Designing a minibinder against a universal stress protein

The target is a universal stress protein from Pseudomonadota.

Target sequence: MYSKILVPIDLHESGKAKLMLDAARQLADDGASIVLVHIVEDVPTYVAAELPRGIMESSRDEAIARLEQLARDEGVTAEIDVRIGQPASAILAAAGEHGSEVIVIASHRPGFQDYLIGSTAARVVRHARCSVLVIR

Starting binder sequence: MPSVEEVAERLLEVFPDTEFILIRKEEGGPIVWFLAKVVARDIEKIKKSPEDYGLTEEDFERLLERVRERRRR

Predicted starting complex, target first:
């Protein structure tokens, strides 16, 4: 099985989080490292000028707390990694930095039935240097 | 590292009644795992635009070969 697993979680669409963590546990060796990742999307400068100072850092702190609670609720021991940036590139960077052997990613597009995967998941599949499990 | 069979057996604990299709992106390299139900329903769409699924044309040809192998069982 895998010893280093990365699980990007979309906290704005978390309906599959349990399923993704169940899959990660099944892929895990004994003592495997599971890292839960969330990307807080960076905003264009013109949008940032209209936001309270420190909002991105507050969003990061809230995401950390939510991932910690998710891990606790699902009984998973995991490292938490929340980044500010662009989703696909940040996920790929996190995978490289953690030495991830597999990425467990959802293929979800809200409200869509045509089996297209989201642009984030597609970019991760195309560019990942490790294995990828795509969950629908 | 892990065998295809071991990974598939483990994933069936979460996704019962599902088959998995794998694409090895390069020889000896990483594997992309898709649920067979999704891939089979989307074959013609994937063929028309593999990039929408993160796949090259070469990746799609490997996917098609795997789907054909699964049908023979």
């Amino acid at each position: 099985m895998y010893s280093k697993i990365l699980v990007p979680i979309d906290l704005h669409e978390s309906g599959k989080a349990k399923l993704m963590l169940d899959a990660a546990r099944q892929l895990a060796d004994d003592g495997a490292s599971i890292v839960l990742v969330h990307i807080v999307e960076d905003v264009p400068t013109y949008v940032a000028a209209e936001l309270p100072r420190g909002i991105m850092e507050s969003s990061r702190d809230e995401a950390i707390a939510r991932l910690e609670q998710l891990a606790r609720d699902e009984g998973v021991t995991a490292e938490i990694d929340v980044r500010i940036g662009q989703p696909a590139s940040a996920i790929l960077a996190a995978a490289g930095e953690h030495g991830s052997e597999v990425i467990v990613i959802a293929s979800h597009r809200p409200g869509f039935q045509d089996y297209l995967i989201g642009s984030t998941a597609a970019r991760v599949v195309r560019h990942a240097r490790c294995s990828v499990l795509v969950i629908r | 590292m892990p065998s295809v069979e071991e990974v598939a057996e483990r994933l069936l604990e979460v996704f019962p009644d599902t088959e998995f299709i794998l694409i090895r992106k390069e020889e000896g390299g990483p594997i992309v795992w898709f649920l067979a139900k999704v891939v089979a329903r989307d074959i013609e769409k994937i063929k028309k635009s593999p990039e929408d699924y993160g796949l090259t044309e070469e990746d799609f040809e490997r996917l098609l070969e795997r789907v054909r192998e699964r049908r023979r069982r």

The structures and effects described here are predictions from a structural model, and none has been verified by measurement.

Mutant 1 had isoleucine in place of Lys48, a residue in the binder's second helix with no steady hold on the target. With this substitution, the binder was predicted to bind about as well as before. Isoleucine made no lasting contact either. The binder shifted and its Glu61 formed a salt bridge with target Arg136, to no net benefit.

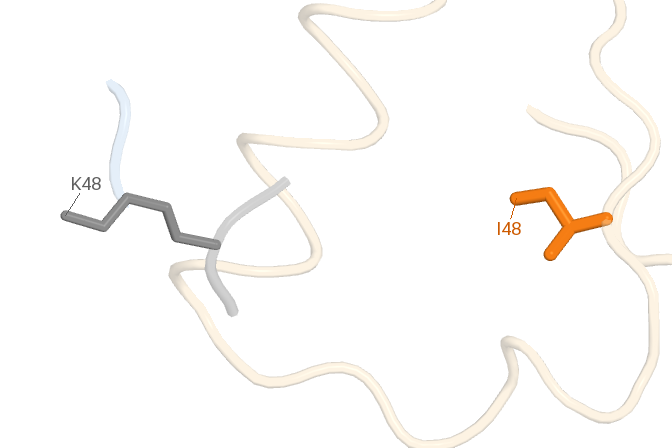
Isoleucine in place of Lys48, with no target residue near enough to draw; close-ups show old side chains in gray, new ones in orange and target residues in blue. Here and below, any dashes link polar atoms that lie close in one sampled model; the text follows the consensus of the predictions, so the two can differ.

Mutant 2 had serine in place of Lys25, a binder loop residue that hydrogen-bonded to the backbone of target Val125, Arg126 and Ala128. Were the binder to take on serine, the expected result would be a loss of binding. The model found no convincing placement for it. Serine was probably too short to reach the carbonyls at the end of the target helix, which suit lysine's positive charge.

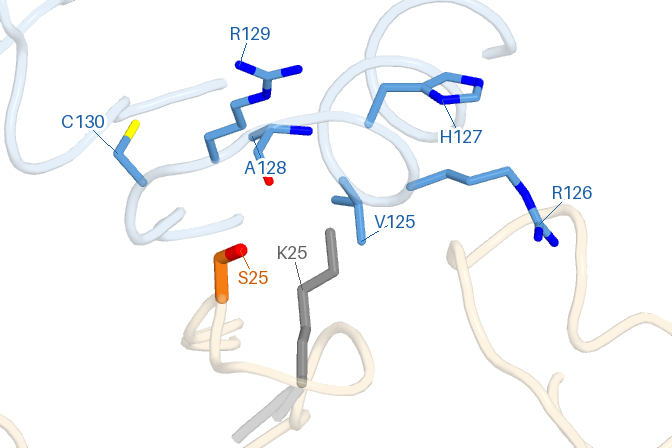
Serine in place of Lys25, beside target Val125 through Cys130.

Mutant 3 had valine in place of Arg41, which grazed target Tyr115 from the binder's second helix. Carrying valine, the modelled complex appeared as stable as that of the best design so far. The faint contact vanished, suggesting that it had contributed little.

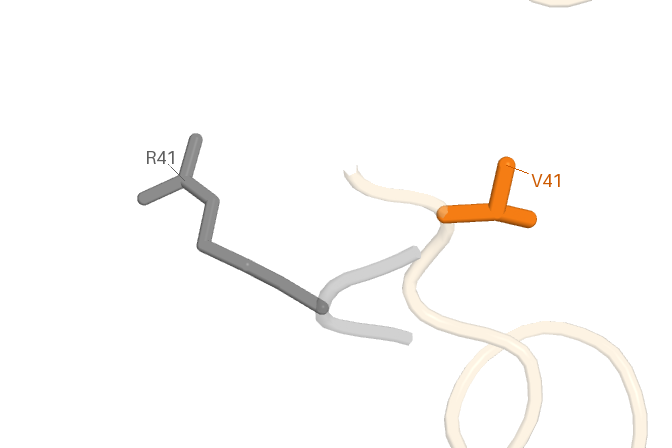
Valine in place of Arg41, with no target residue near enough to draw.

Mutant 4 had leucine in place of Val14, in the binder's first helix, where valine rested against target Leu19, Asp22 and Gln26. The substitution was predicted to be neutral for binding. Leucine kept only the Gln26 contact, so this partly polar patch seemed to accept a larger side chain without rewarding it.

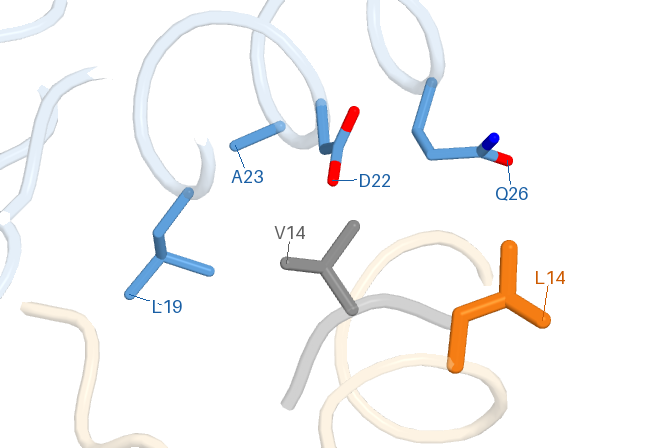
Leucine in place of Val14, near target Leu19, Asp22, Ala23 and Gln26.

Mutant 5 had isoleucine in place of Phe15, a binder loop residue lying against target Leu19 and Ile135. Compared with the best design so far, the computed outcome was a loss. No reliable binding arrangement emerged. Although also hydrophobic, isoleucine may have lacked the reach and flat face needed to span the two target side chains.

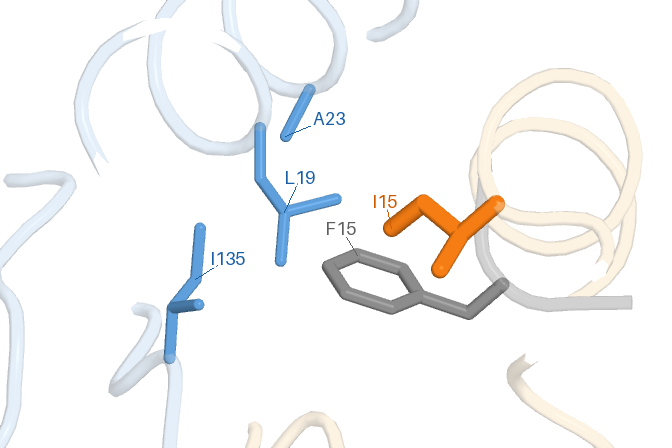
Isoleucine in place of Phe15, near target Leu19, Ala23 and Ile135.

Mutant 6 had proline in place of Leu11, which nestled against target Leu27 and Leu133 from the binder's first helix. The resulting complex was predicted to be far looser than with the best design so far, and its geometry was uncertain. Proline probably both removed hydrophobic packing and disrupted the helix, since it has no backbone hydrogen to donate.

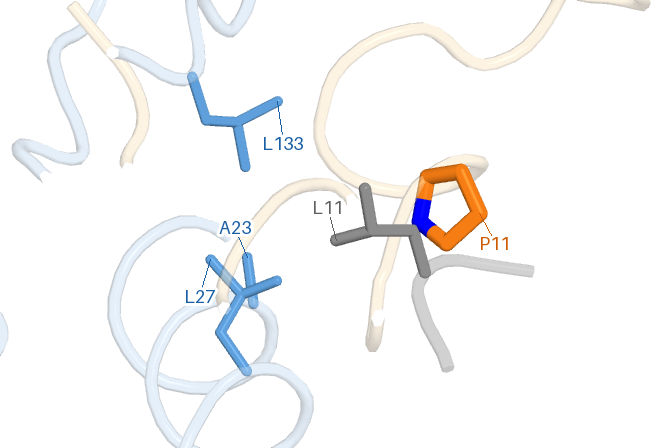
Proline in place of Leu11, near target Ala23, Leu27 and Leu133.

Mutant 7 had tyrosine in place of Ile46, a residue of the binder's second helix with no regular target contact. With tyrosine, the binder ended up binding better in the model, and this became the best design so far. The new ring only brushed target Tyr115. Extra aromatic surface beside that loop may have helped, though so light a contact did not fully explain the gain.

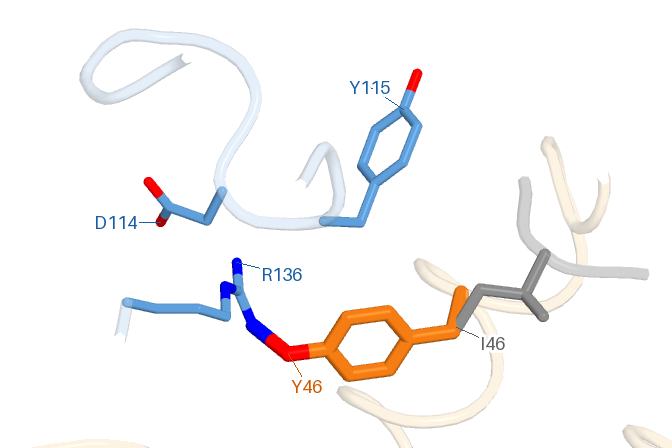
Tyrosine in place of Ile46, near target Asp114, Tyr115 and Arg136.

Mutant 8, built on the Tyr46 design, had isoleucine in place of Arg24, which lightly touched target Ser131 from the binder's first strand. Making this substitution would be expected to weaken binding. Isoleucine skimmed target Tyr2 and Ser131. Elsewhere, binder Met1 gained contacts with target Tyr2 and Glu101, and binder Thr18 with target Leu19, but binder Leu11 left target Ala23. The added contacts may not have compensated for disturbed packing along the first helix.

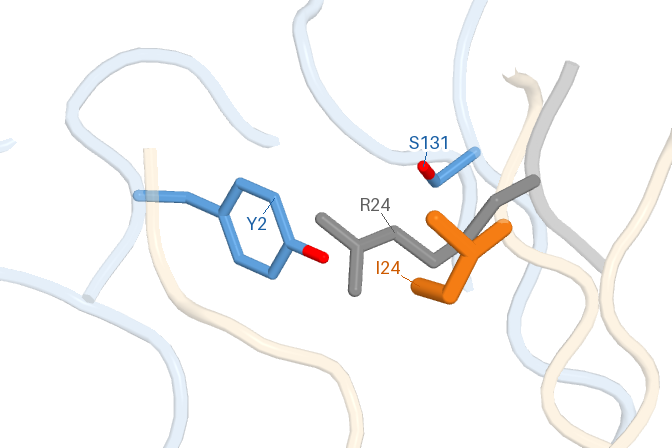
Isoleucine in place of Arg24, near target Tyr2 and Ser131.

Mutant 9 had alanine in place of Leu55, a binder loop residue in marginal contact with target Val125. Bearing alanine, the predicted complex looked as stable as that of the best design so far. Alanine no longer reached the target, implying that the contact had been dispensable.

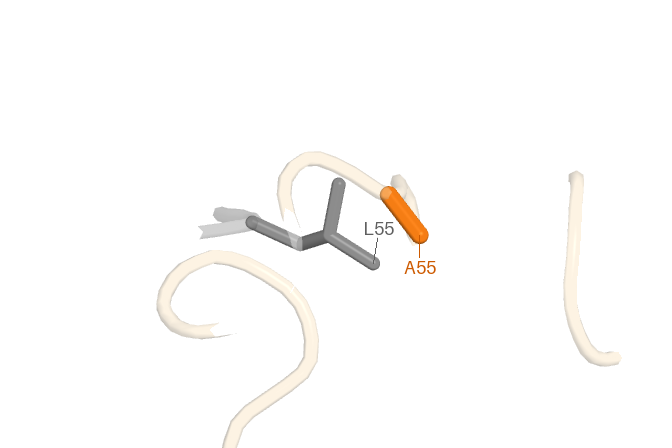
Alanine in place of Leu55, with no target residue near enough to draw.

Mutant 10 had glutamate in place of Asp59, which sat in the binder's third helix without a persistent target contact. Relative to the best design so far, the substitution was predicted to be highly detrimental to binding. The model could not place the binder with confidence. Contacts offered no explanation for so large an effect from lengthening an acidic side chain by one carbon.

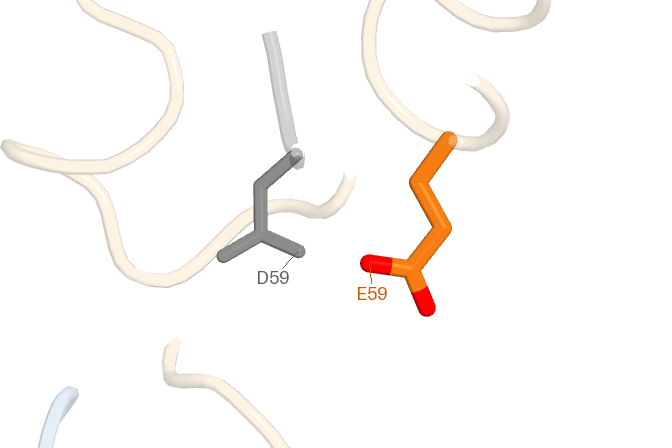
Glutamate in place of Asp59, with no target residue near enough to draw.

Mutant 11 had leucine in place of Tyr53, a binder loop residue that hydrogen-bonded to the backbone of target Tyr115 and leaned on Tyr115 and Ile117. The predicted outcome, against the best design so far, was a wash. Leucine gave up those interactions and just reached target Val125, while binder Lys25 lost its packing against target Arg129. The contacts did not reveal why these losses were tolerated.

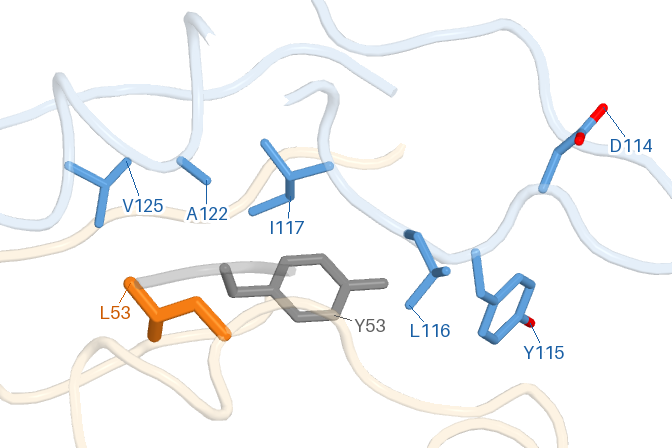
Leucine in place of Tyr53, near target Tyr115, Ile117 and Val125.

Mutant 12 had phenylalanine in place of Lys45, which lay against target Tyr115 from the binder's second helix. The complex it formed was computed to be much looser than with the best design so far, and had no dependable geometry. A flexible lysine can drape over an aromatic ring and leave its charge in water, whereas a rigid phenylalanine may have crowded the site.

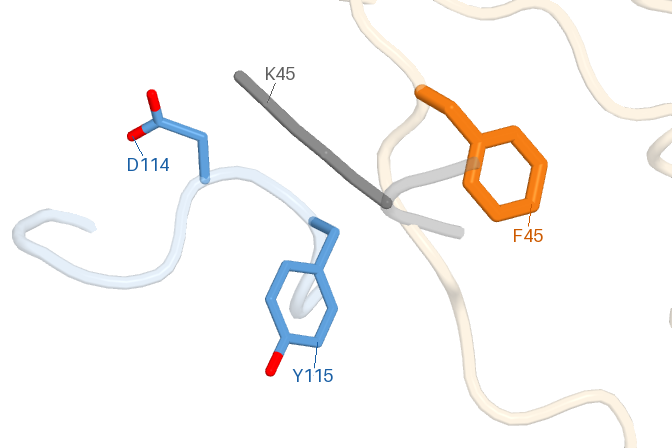
Phenylalanine in place of Lys45, near target Asp114 and Tyr115.

Mutant 13 had alanine in place of Ile23, in the binder's first strand, which contacted target Val125 and shared a backbone hydrogen bond with target Val132. With alanine, the binder was predicted to bind far worse, and no trustworthy arrangement was found. Alanine can make the same backbone bond, so the likelier causes were lost hydrophobic bulk and its weaker preference for strands.

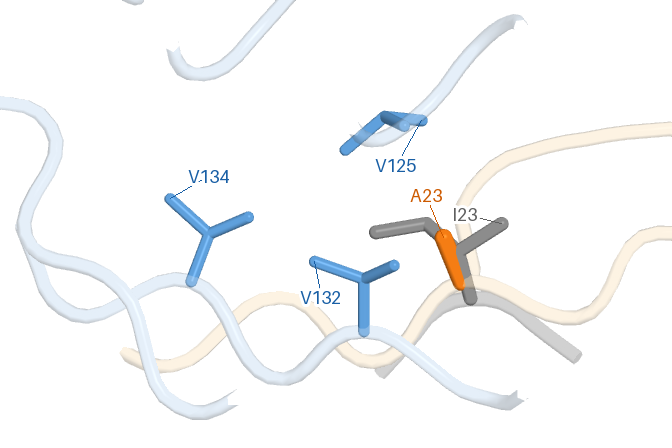
Alanine in place of Ile23, near target Val125, Val132 and Val134.

Mutant 14 had asparagine in place of Val38, a binder loop residue that had touched target Arg136 at the start but had no steady contact in the Tyr46 design. Were the binder to adopt asparagine, the predicted result would be improved binding, so the substitution was kept alongside Tyr46. Asparagine also stayed clear of the target. Contacts did not explain the gain, though a polar residue may have suited the loop better.

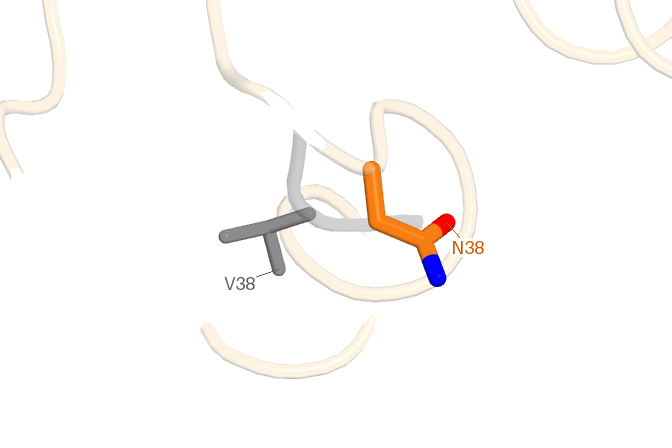
Asparagine in place of Val38, with no target residue near enough to draw.

Mutant 15 had threonine in place of Leu22, which pressed against target Leu133 from the binder's first strand. Carrying threonine, the modelled complex appeared more stable than that of the best design so far, and the substitution joined Tyr46 and Asn38. Threonine made no steady target contact, but the binder shifted. Its Pro30 met target Ser131, and its Leu35 packed against target Ile135 and formed a backbone hydrogen bond to target Arg136. A smaller, strand-friendly residue may have let the second strand settle along the target.

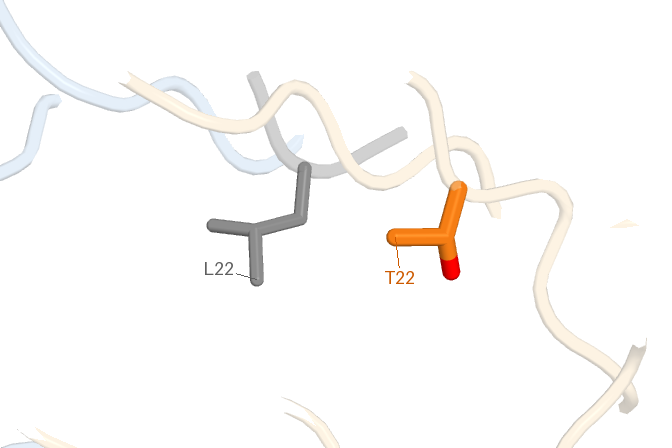
Threonine in place of Leu22, with no target residue near enough to draw.

Mutant 16 had leucine in place of Phe34, which covered target Val125 and Val134 from the binder's second strand. Relative to the best design so far, this was predicted to be detrimental to binding. Leucine retained only Val134. Binder Leu35 traded target Ile135 for Leu133 and altered its hydrogen bonding to target Arg136, binder Ala36 reached that arginine, and binder Lys45 left target Tyr115. The larger ring was probably needed to bridge both valines.

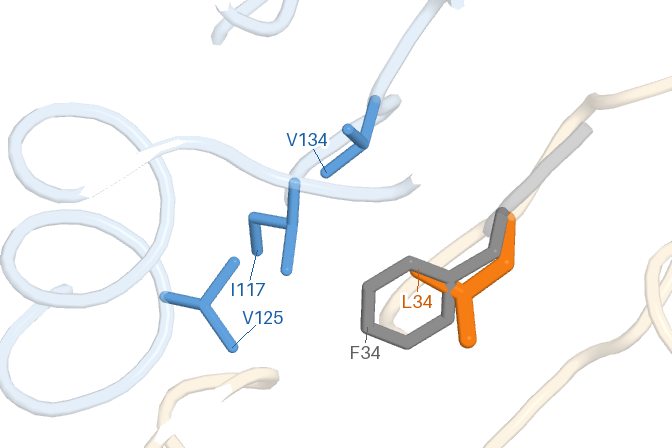
Leucine in place of Phe34, near target Ile117, Val125 and Val134.

The best design overall was mutant 15, combining Thr22, Asn38 and Tyr46. It was predicted to bind far better than the starting binder, with a confidently modelled interface.

Final binder sequence: MPSVEEVAERLLEVFPDTEFITIRKEEGGPIVWFLAKNVARDIEKYKKSPEDYGLTEEDFERLLERVRERRRR

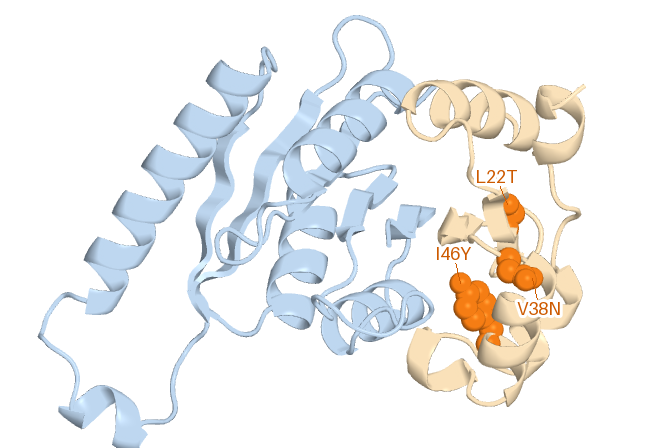
The final complex, with the target in pale blue, the binder in pale orange and the substituted side chains as orange spheres.

For this target, the predictions favor a binder strand, Ile31 through Leu35, that pairs with the target's strand around Val132 and Val134, flanked by well-fitted hydrophobic side chains. On the binder, they favor aromatic rings at position 15, facing target Leu19 and Ile135, and at position 34, facing target Val125 and Val134, with leucine at 11 and isoleucine at 23. They also favor lysine at 25 to reach the target's backbone and at 45 to lie on target Tyr115. Threonine at 22, asparagine at 38 and tyrosine at 46 were preferred despite making little or no direct contact, while binder positions 14, 41, 48, 53 and 55 tolerated the substitutions tried. The predictions argue against shrinking the side chains at 15, 23, 25 and 34, and against proline at 11, isoleucine at 24, phenylalanine at 45 and, for unexplained reasons, glutamate at 59.